# Design review: a minibinder against Regulator of CtrA degradation

The target is Regulator of CtrA degradation, from Alphaproteobacteria.

Target sequence: MSAPCPISPRILEALYCEALVLSDEVHGAFTLSGRIERINRDEDLARIALSSEGLRTTTRMMHAIAWLLNHRAYFLGEINEAQLRRHGRLSPDMRQSDPVQTALLDTATALLVDTTRRFYERLLRLDESWRLAAPVAPSAIDSLRQRIEGRLVG

Starting binder sequence: MSEKEKKKELKKLLKKTLKIVEEDKDLFDDPVDDLKELIKKMEKKIKKGKNNSELKEMVKRIKKLIDILQKSQKDAEEEIKEVINRILKRLDK

A model of the two together, with the target as the first chain:
């Protein structure tokens, strides 16, 4: 018998720790882009690609972190389900990267970008599953339905 | 193919990149605002005496994380604008 509530606190904490590591790696990888001063056209395009993908990747991690922290706050009783549902929806658009620009990155940086994209994909799947599986107590639904139908018949 | 055509295409790419930077700022600020709302709720509970040391540490860690990612976003934005401005000046020579 499978339950329709897919996000466990243990999984969320593991994902949050993973997101912290990834965010630190993103910070290190993309804040060091200006150390090499080579002024030519090919270097400028590589720097633009690095900074553009860095910007996109940093924003992706910000969305991931916000989602994880809102879910964590919910499980700790700091916000309720209505507040959680209003905030923290993940957009499929944030998993996107520009393959032309990523082709200009060094191997380690391109791998990091891909790792953050795969991480975001996992969160997106959890978000979609969670939103479809939100629990509704059957007896509460039946009670509400009876009250509404009683008013309409009147 | 020609050097003049290559310059025109580069200027086009630079303008596209600046548009991406502006669009990304809004996308980045949305979850930051969301987390600031969460922090406000936690700080309100701390001041009402419903706090414990764990809640205070949560707020501190969230603020530090926002600061780190905001620095990363700001650094990337400034780097892109700096490189683009330098290239545009070079192209006008």
């Amino acid at each position: 018998m499978s339950a329709p509530c897919p996000i466990s606190p243990r999984i969320l904490e593991a994902l949050y720790c993973e997101a912290l590591v990834l965010s630190d790696e993103v910070h290190g990888a993309f804040t060091l882009s200006g150390r090499i001063e080579r002024i030519n056209r090919d270097e400028d395009l590589a720097r633009i690609a690095l900074s553009s993908e860095g910007l996109r990747t940093t924003t992706r991690m910000m969305h991931a972190i916000a989602w994880l922290l809102n879910h964590r706050a919910y499980f700790l009783g700091e916000i309720n389900e209505a507040q959680l549902r209003r905030h923290g929806r993940l957009s499929p658009d944030m998993r996107q990267s520009d393959p032309v620009q990523t082709a200009l990155l060094d191997t380690a940086t391109a791998l990091l970008v891909d790792t953050t994209r795969r991480f975001y994909e996992r969160l997106l799947r959890l978000d979609e599953s969670w939103r479809l599986a939100a629990p509704v107590a059957p007896s509460a639904i039946d009670s509400l339905r009876q009250r509404i139908e009683g008013r309409l018949v009147g | 193919m020609s050097e003049k055509e290559k310059k025109k295409e580069l200027k086009k790419l630079l303008k596209k990149t600046l548009k991406i930077v502006e669009e990304d700022k809004d996308l980045f600020d949305d979850p930051v605002d969301d987390l600031k709302e969460l922090i406000k709720k936690m700080e309100k509970k701390i001041k009402k005496g419903k706090n414990n040391s764990e809640l205070k540490e949560m707020v501190k860690r969230i603020k530090k994380l926002i600061d780190i990612l905001q620095k990363s976003q700001k650094d990337a934005e400034e780097e892109i604008k700096e490189v683009i401005n330098r290239i545009l000046k070079r192209l006008d020579k």

Every structure and binding effect described here is computed; nothing has been measured.

## Mutant 1

With Pro31→Ser/Asp34→Ser/Glu79→Gln, the binder's predicted hold on the target loosens sharply. In the starting design, helix 1 sets Pro31 against target Met62 and His63 and hydrogen-bonds through Asp34 to target Asn70 and His87, while Glu79 in helix 2 pairs with target Arg47. The mutant docks differently, with both serines at target Ser51 and Gln79 at target His87. Some of the original contacts probably fix the orientation. The starting design remains the incumbent.

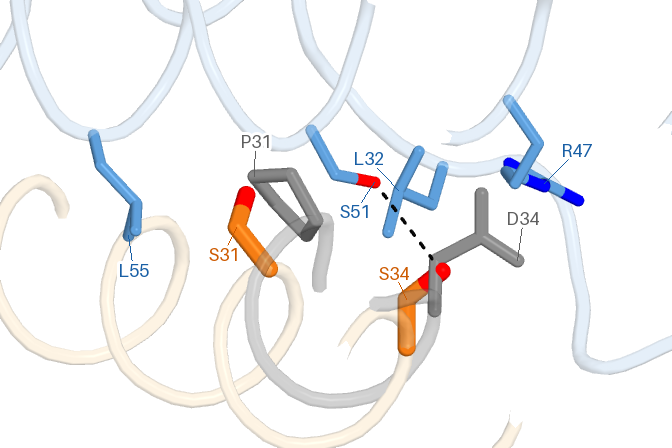
Asp34→Ser and Pro31→Ser near target Ser51 and Leu55, with the old binder laid onto the new pose (old side chains gray, new ones orange, target residues blue). Here and below, any dashes link polar atoms that lie close in one sampled model; some don't hold up in repeat predictions, and the text doesn't count them.

## Mutant 2

Bottom line on Ile20→Val/Phe28→Leu/Leu65→Met: much poorer predicted binding. In the incumbent, Phe28 rests on target Thr59 and Met62, Leu65 meets target Leu20 and Ile65, and Ile20 grazes target Arg56. The mutant cannot be placed reliably, so its contacts are unknown. Losing the aromatic ring is a plausible cause, though not an isolated one.

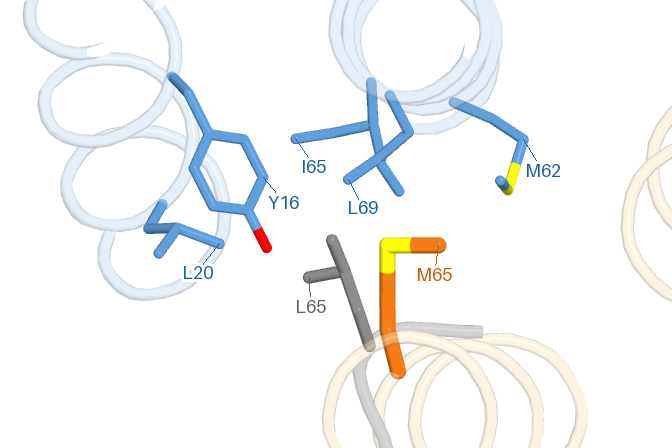
Leu65→Met near target Leu20 and Ile65, with the mutant laid onto the earlier design's pose.

## Mutant 3

Met58→Asp/Ala76→Gln/Arg86→Lys is expected to improve binding. All three lie in helix 2. Position 58 trades a nonpolar contact with target Leu76 for a salt bridge to target Arg72, despite the nearby target Glu78. Gln76 keeps alanine's contact with target Leu55 and reaches far enough to hydrogen-bond to target Thr58. Lys86 makes no lasting contact, whereas arginine sits near the like-charged target Arg47. Any of these could help, and the mutant becomes the incumbent.

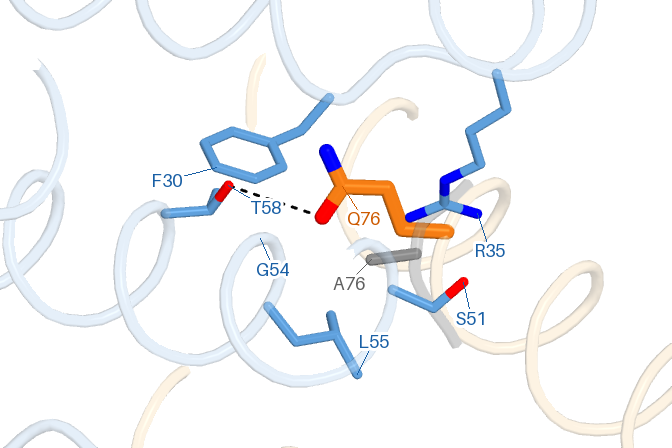
Ala76→Gln among target Gly54, Leu55 and Thr58.

## Mutant 4

Predicted outcome of Leu13→Gln/Ile68→Lys: a more stable complex with the target. Ile68 in helix 2 has no consistent partner in the incumbent, but lysine forms a salt bridge with target Asp24 and lies against target His27. Position 13 merely loses a glancing contact with target Leu45, so Lys68 seems the likelier contributor. Both replacements carry forward.

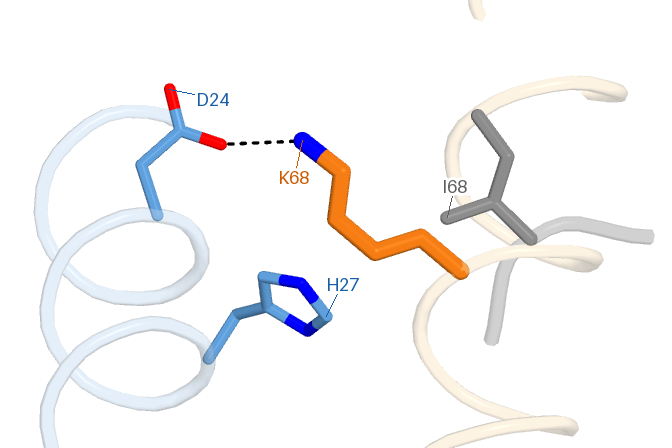
Ile68→Lys beside target Asp24 and His27.

## Mutant 5

Binding to the target under Leu35→Ala/Ile84→Ala is predicted to be preserved. Leu35 in helix 1 sits against target Ala66 and Leu69, and Ile84 in helix 2 against target Ile48; the alanines hardly reach the surface. Either this bulk is dispensable or new contacts compensate, such as a hydrogen bond from binder Asp58 to target Tyr16. The incumbent stays.

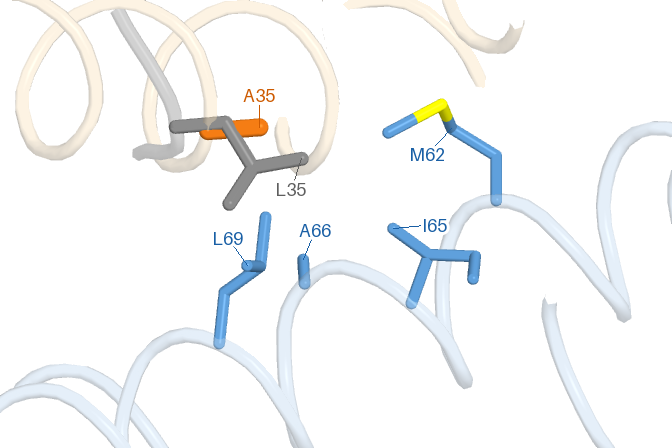
Leu35→Ala facing target Met62, Ala66 and Leu69.

## Mutant 6

With Met42→Lys/Ser53→Glu, the modelled hold on the target is essentially unchanged. Met42 in helix 1 only brushes target Arg72 and Glu78. Lysine pairs with that glutamate but also approaches the arginine, so attraction and repulsion may cancel. Binder position 53 stays clear of the target either way. Neither replacement is kept.

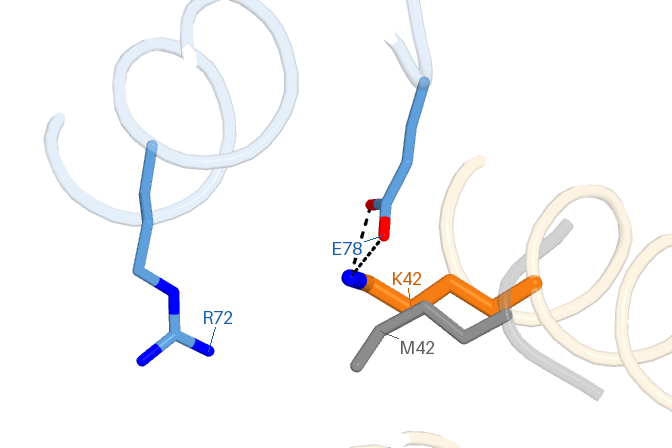
Met42→Lys near target Arg72 and Glu78.

## Mutant 7

Bottom line on Leu27→Ser/Lys50→Gly: predicted binding is about the same. Ser27 in helix 1 retains the backbone hydrogen bond to target His63 and adds one through its hydroxyl, perhaps offsetting the loss of leucine's contact with target Met94. Position 50, in the binder's loop, has no steady partner before or after. The incumbent stands.

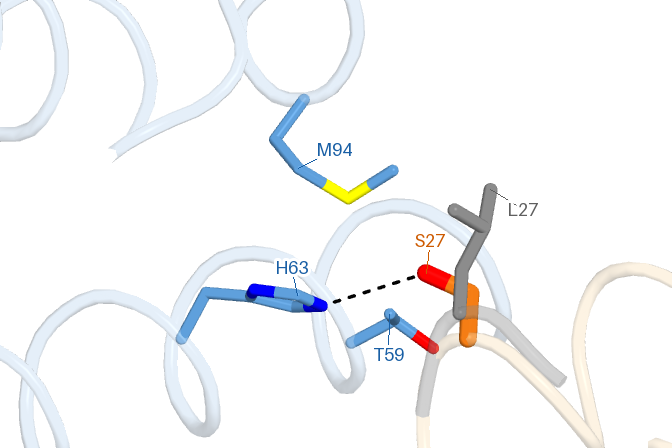
Leu27→Ser near target His63 and Met94.

## Mutant 8

Leu35→Ala/Lys41→Ile/Lys45→Thr is expected to leave binding much as it is. Alanine again loosens contact with target Ala66 and Leu69. Farther along helix 1, the salt bridge from Lys45 to target Glu78 gives way to a threonine hydrogen bond, and Ile41 settles against the same glutamate. That charge pair therefore looks replaceable. Nothing carries forward.

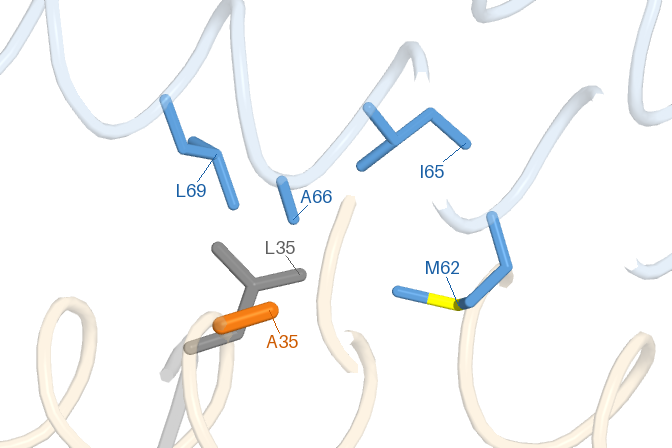
Leu35→Ala opposite target Met62, Ala66 and Leu69.

## Mutant 9

Computed outcome of Leu35→Arg/Ile87→Thr: a greatly destabilized complex. Arg35 lies against target Met62 instead of leucine's partners, target Ala66 and Leu69, and binder Phe28 loses its contact with that methionine. In helix 2, Thr87 hydrogen-bonds to target Asp44, which isoleucine simply rests on. The likelier problem is the cost of placing arginine's charge in a nonpolar patch. The mutant is dropped.

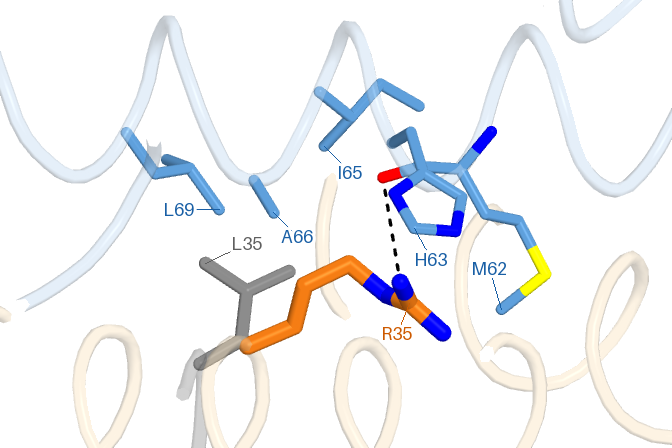
Leu35→Arg among target Met62, Ala66 and Leu69.

## Mutant 10

Binding under Asp34→Glu/Leu38→Gln is preserved in the prediction. Both new helix 1 side chains hydrogen-bond to target Asn70. In exchange, position 34 leaves target His87, and position 38 leaves target Ala73 while staying on target Leu69. This looks like an even trade at a partly polar site, and the incumbent is retained.

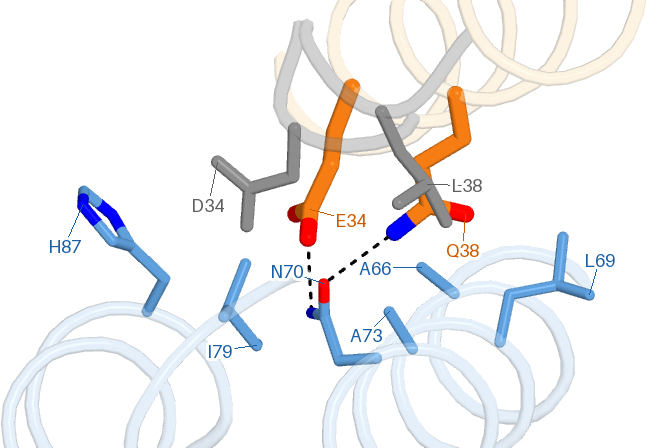
Leu38→Gln and Asp34→Glu near target Leu69, Asn70 and His87.

## Mutant 11

With Pro31→Ala/Ser72→Asp/Gln73→Ala, the predicted hold on the target tightens. Where Ser72 in helix 2 only skims the surface, aspartate hydrogen-bonds to target His27 and Thr31. Ala31 keeps proline's contacts with target Met62 and His63 and may suit the helix better, while Ala73 largely withdraws from target Leu55. Elsewhere, binder Asp24 swaps a hydrogen bond to target Thr59 for a salt bridge to target Arg56. Credit cannot be divided, and all three replacements enter the incumbent.

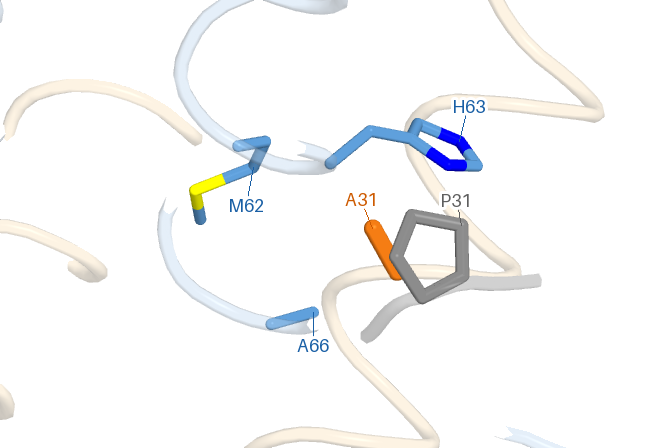
Pro31→Ala beside target Met62, His63 and Ala66.

## Mutant 12

Bottom line on Ala31→Glu/Glu79→Val: poorer predicted binding. Glu31 hydrogen-bonds to target His63, but binder Leu27 loses its backbone bond to that histidine, and binder Asp34 loses its bond to target Asn70. Val79 touches target Arg47 without glutamate's salt bridge. Crowding along helix 1, the lost charge pair, or both may be responsible.

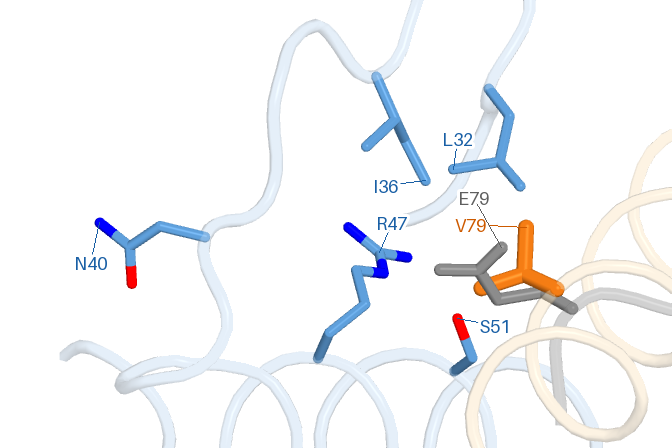
Glu79→Val near target Leu32, Arg47 and Ser51.

## Mutant 13

Leu38→Met/Ile84→Ala/Ile87→Val is expected to leave binding as is. Met38 keeps leucine's contacts with target Leu69 and Asn70 and extends to target Ala66. Near the end of helix 2, Ala84 almost loses target Ile48, while Val87 still meets target Asp44. Small gains and losses may balance, and the incumbent stays.

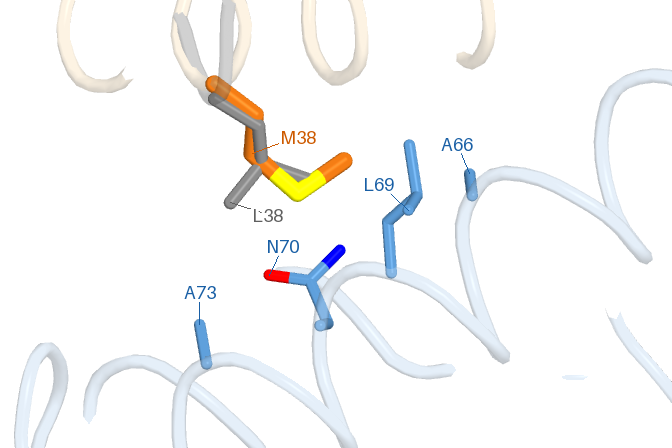
Leu38→Met against target Ala66, Leu69 and Asn70.

## Mutant 14

Modelled outcome of Phe28→Tyr/Leu35→Phe/Leu69→Ile: a far less stable complex. All three binder positions touch target Met62 before and after. Tyr28 loses target Thr58, Ile69 loses target His27, and Phe35 gains target Leu69; binder Asp34 also loses its bond to target Asn70. These modest shifts do not fully explain so large a drop, but the cluster may be sensitive to added bulk or altered shape.

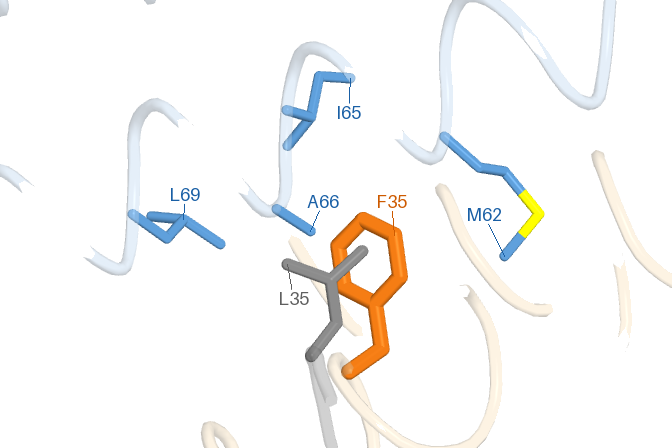
Leu35→Phe among target Met62, Ile65, Ala66 and Leu69.

## Mutant 15

Binding to the target under Leu38→Met/Val83→Leu is predicted to hold steady. Met38 again reaches target Ala66, and Leu83 in helix 2 covers the same target residues as valine: Asp44, Arg47 and Ile48. Both sites appear to accept a longer side chain without rewarding it. Neither replacement is adopted.

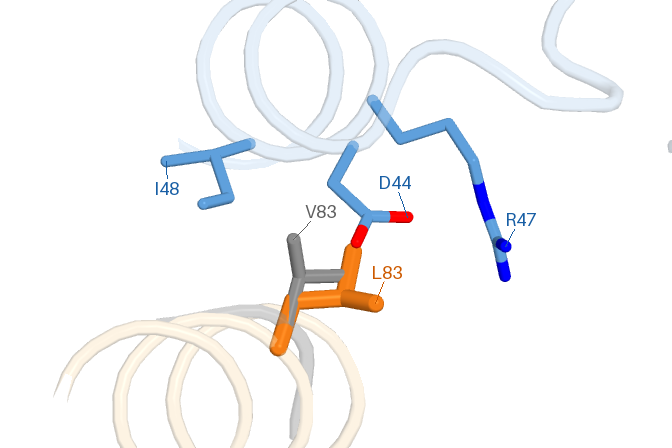
Val83→Leu against target Asp44, Arg47 and Ile48.

## Mutant 16

With Asp34→His/Leu38→Phe/Ala73→Lys, the computed hold on the target loosens. His34 lacks aspartate's hydrogen bond to target Asn70 and only grazes target His87. Phe38 has the same partners as leucine, and Lys73 regains contact with target Leu55. The missing bond is a reasonable suspect, although the rigid ring or new charge could also contribute.

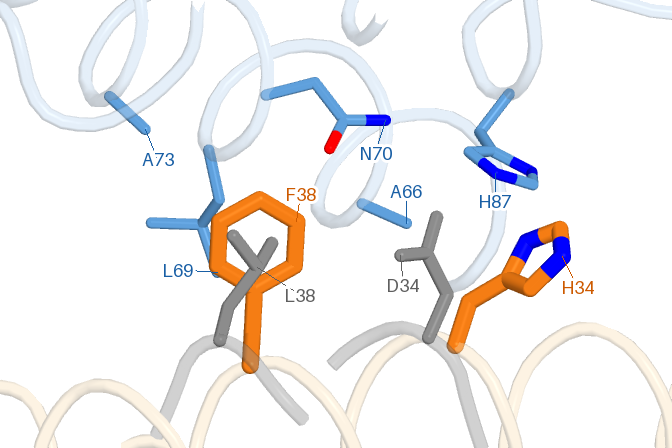
Leu38→Phe and Asp34→His near target Leu69, Asn70 and His87.

## Mutant 17

Bottom line on Leu27→Ser/Leu38→Met/Leu65→Ile: predicted binding is practically unaffected. Ser27 again adds a hydrogen bond to target His63, and Met38 adds contact with target Ala66. In helix 2, position 65 shifts from target Ser23 to target Leu20. The added contacts bring no evident net benefit, so the incumbent remains.

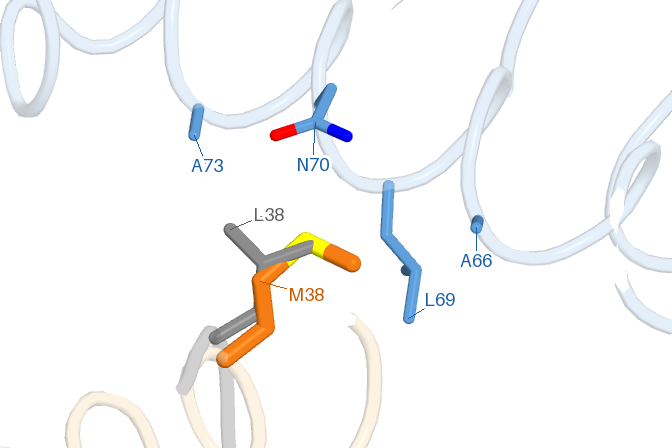
Leu38→Met beside target Ala66, Leu69 and Asn70.

## Mutant 18

Val32→Leu/Glu79→Met/Ile87→Thr is expected to make little difference to binding. Leu32 in helix 1 meets target Met62 more fully than valine does, while Thr87 nearly loses target Asp44. Met79 gives up the salt bridge but lies along target Leu32 and Arg47, suggesting that packing there or elsewhere can stand in for the charge. The mutant is not kept, though its tolerance of Thr87 strengthens the case against Arg35 in mutant 9.

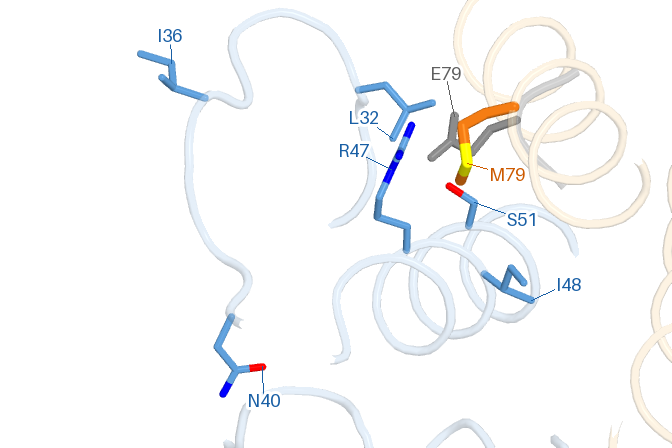
Glu79→Met near target Leu32, Arg47 and Ser51.

## Final design

The best design is mutant 11, which has a confidently modelled interface and is predicted to bind far better than the start. It accumulates Met58→Asp/Ala76→Gln/Arg86→Lys, Leu13→Gln/Ile68→Lys and Pro31→Ala/Ser72→Asp/Gln73→Ala.

Final binder sequence: MSEKEKKKELKKQLKKTLKIVEEDKDLFDDAVDDLKELIKKMEKKIKKGKNNSELKEDVKRIKKLIDKLQKDAKDQEEEIKEVINKILKRLDK

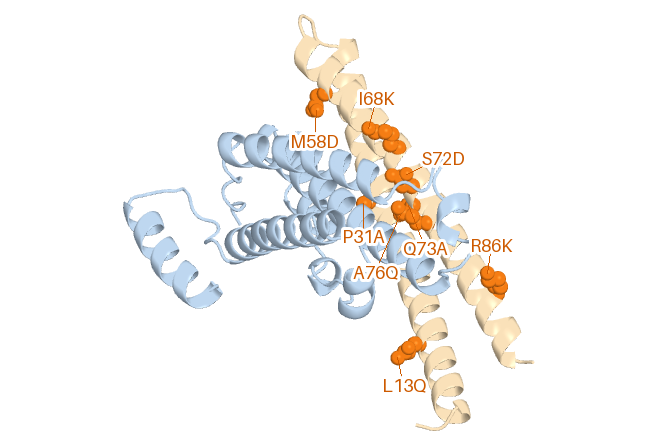
The whole final complex, target pale blue and binder pale orange, with side chains that differ from the start as orange spheres.

## What this target wants

The predictions favor a nonpolar center around target Met62, supplied by binder Phe28, Ala31, Leu35, Ile66 and Leu69. Beside it, they favor an acidic residue at binder position 34 that can hydrogen-bond to target Asn70 or His87.

Along helix 2, they favor polar side chains with matching partners: Asp58 for target Arg72 and Tyr16, Lys68 for target Asp24, Asp72 for target His27 and Thr31, and Gln76 for the backbone of target Phe30 and Leu55. Every improvement introduces at least one of these, always alongside other replacements.

Several binder positions allow alternatives without predicted gain: serine at 27, alanine at 35 and 84, methionine or glutamine at 38, methionine at 79 and leucine at 83.

The predictions argue against arginine or phenylalanine at binder position 35, replacing Phe28, serine or glutamate at 31, and serine or histidine at 34. Each warning rests on combined replacements, so none is an isolated effect.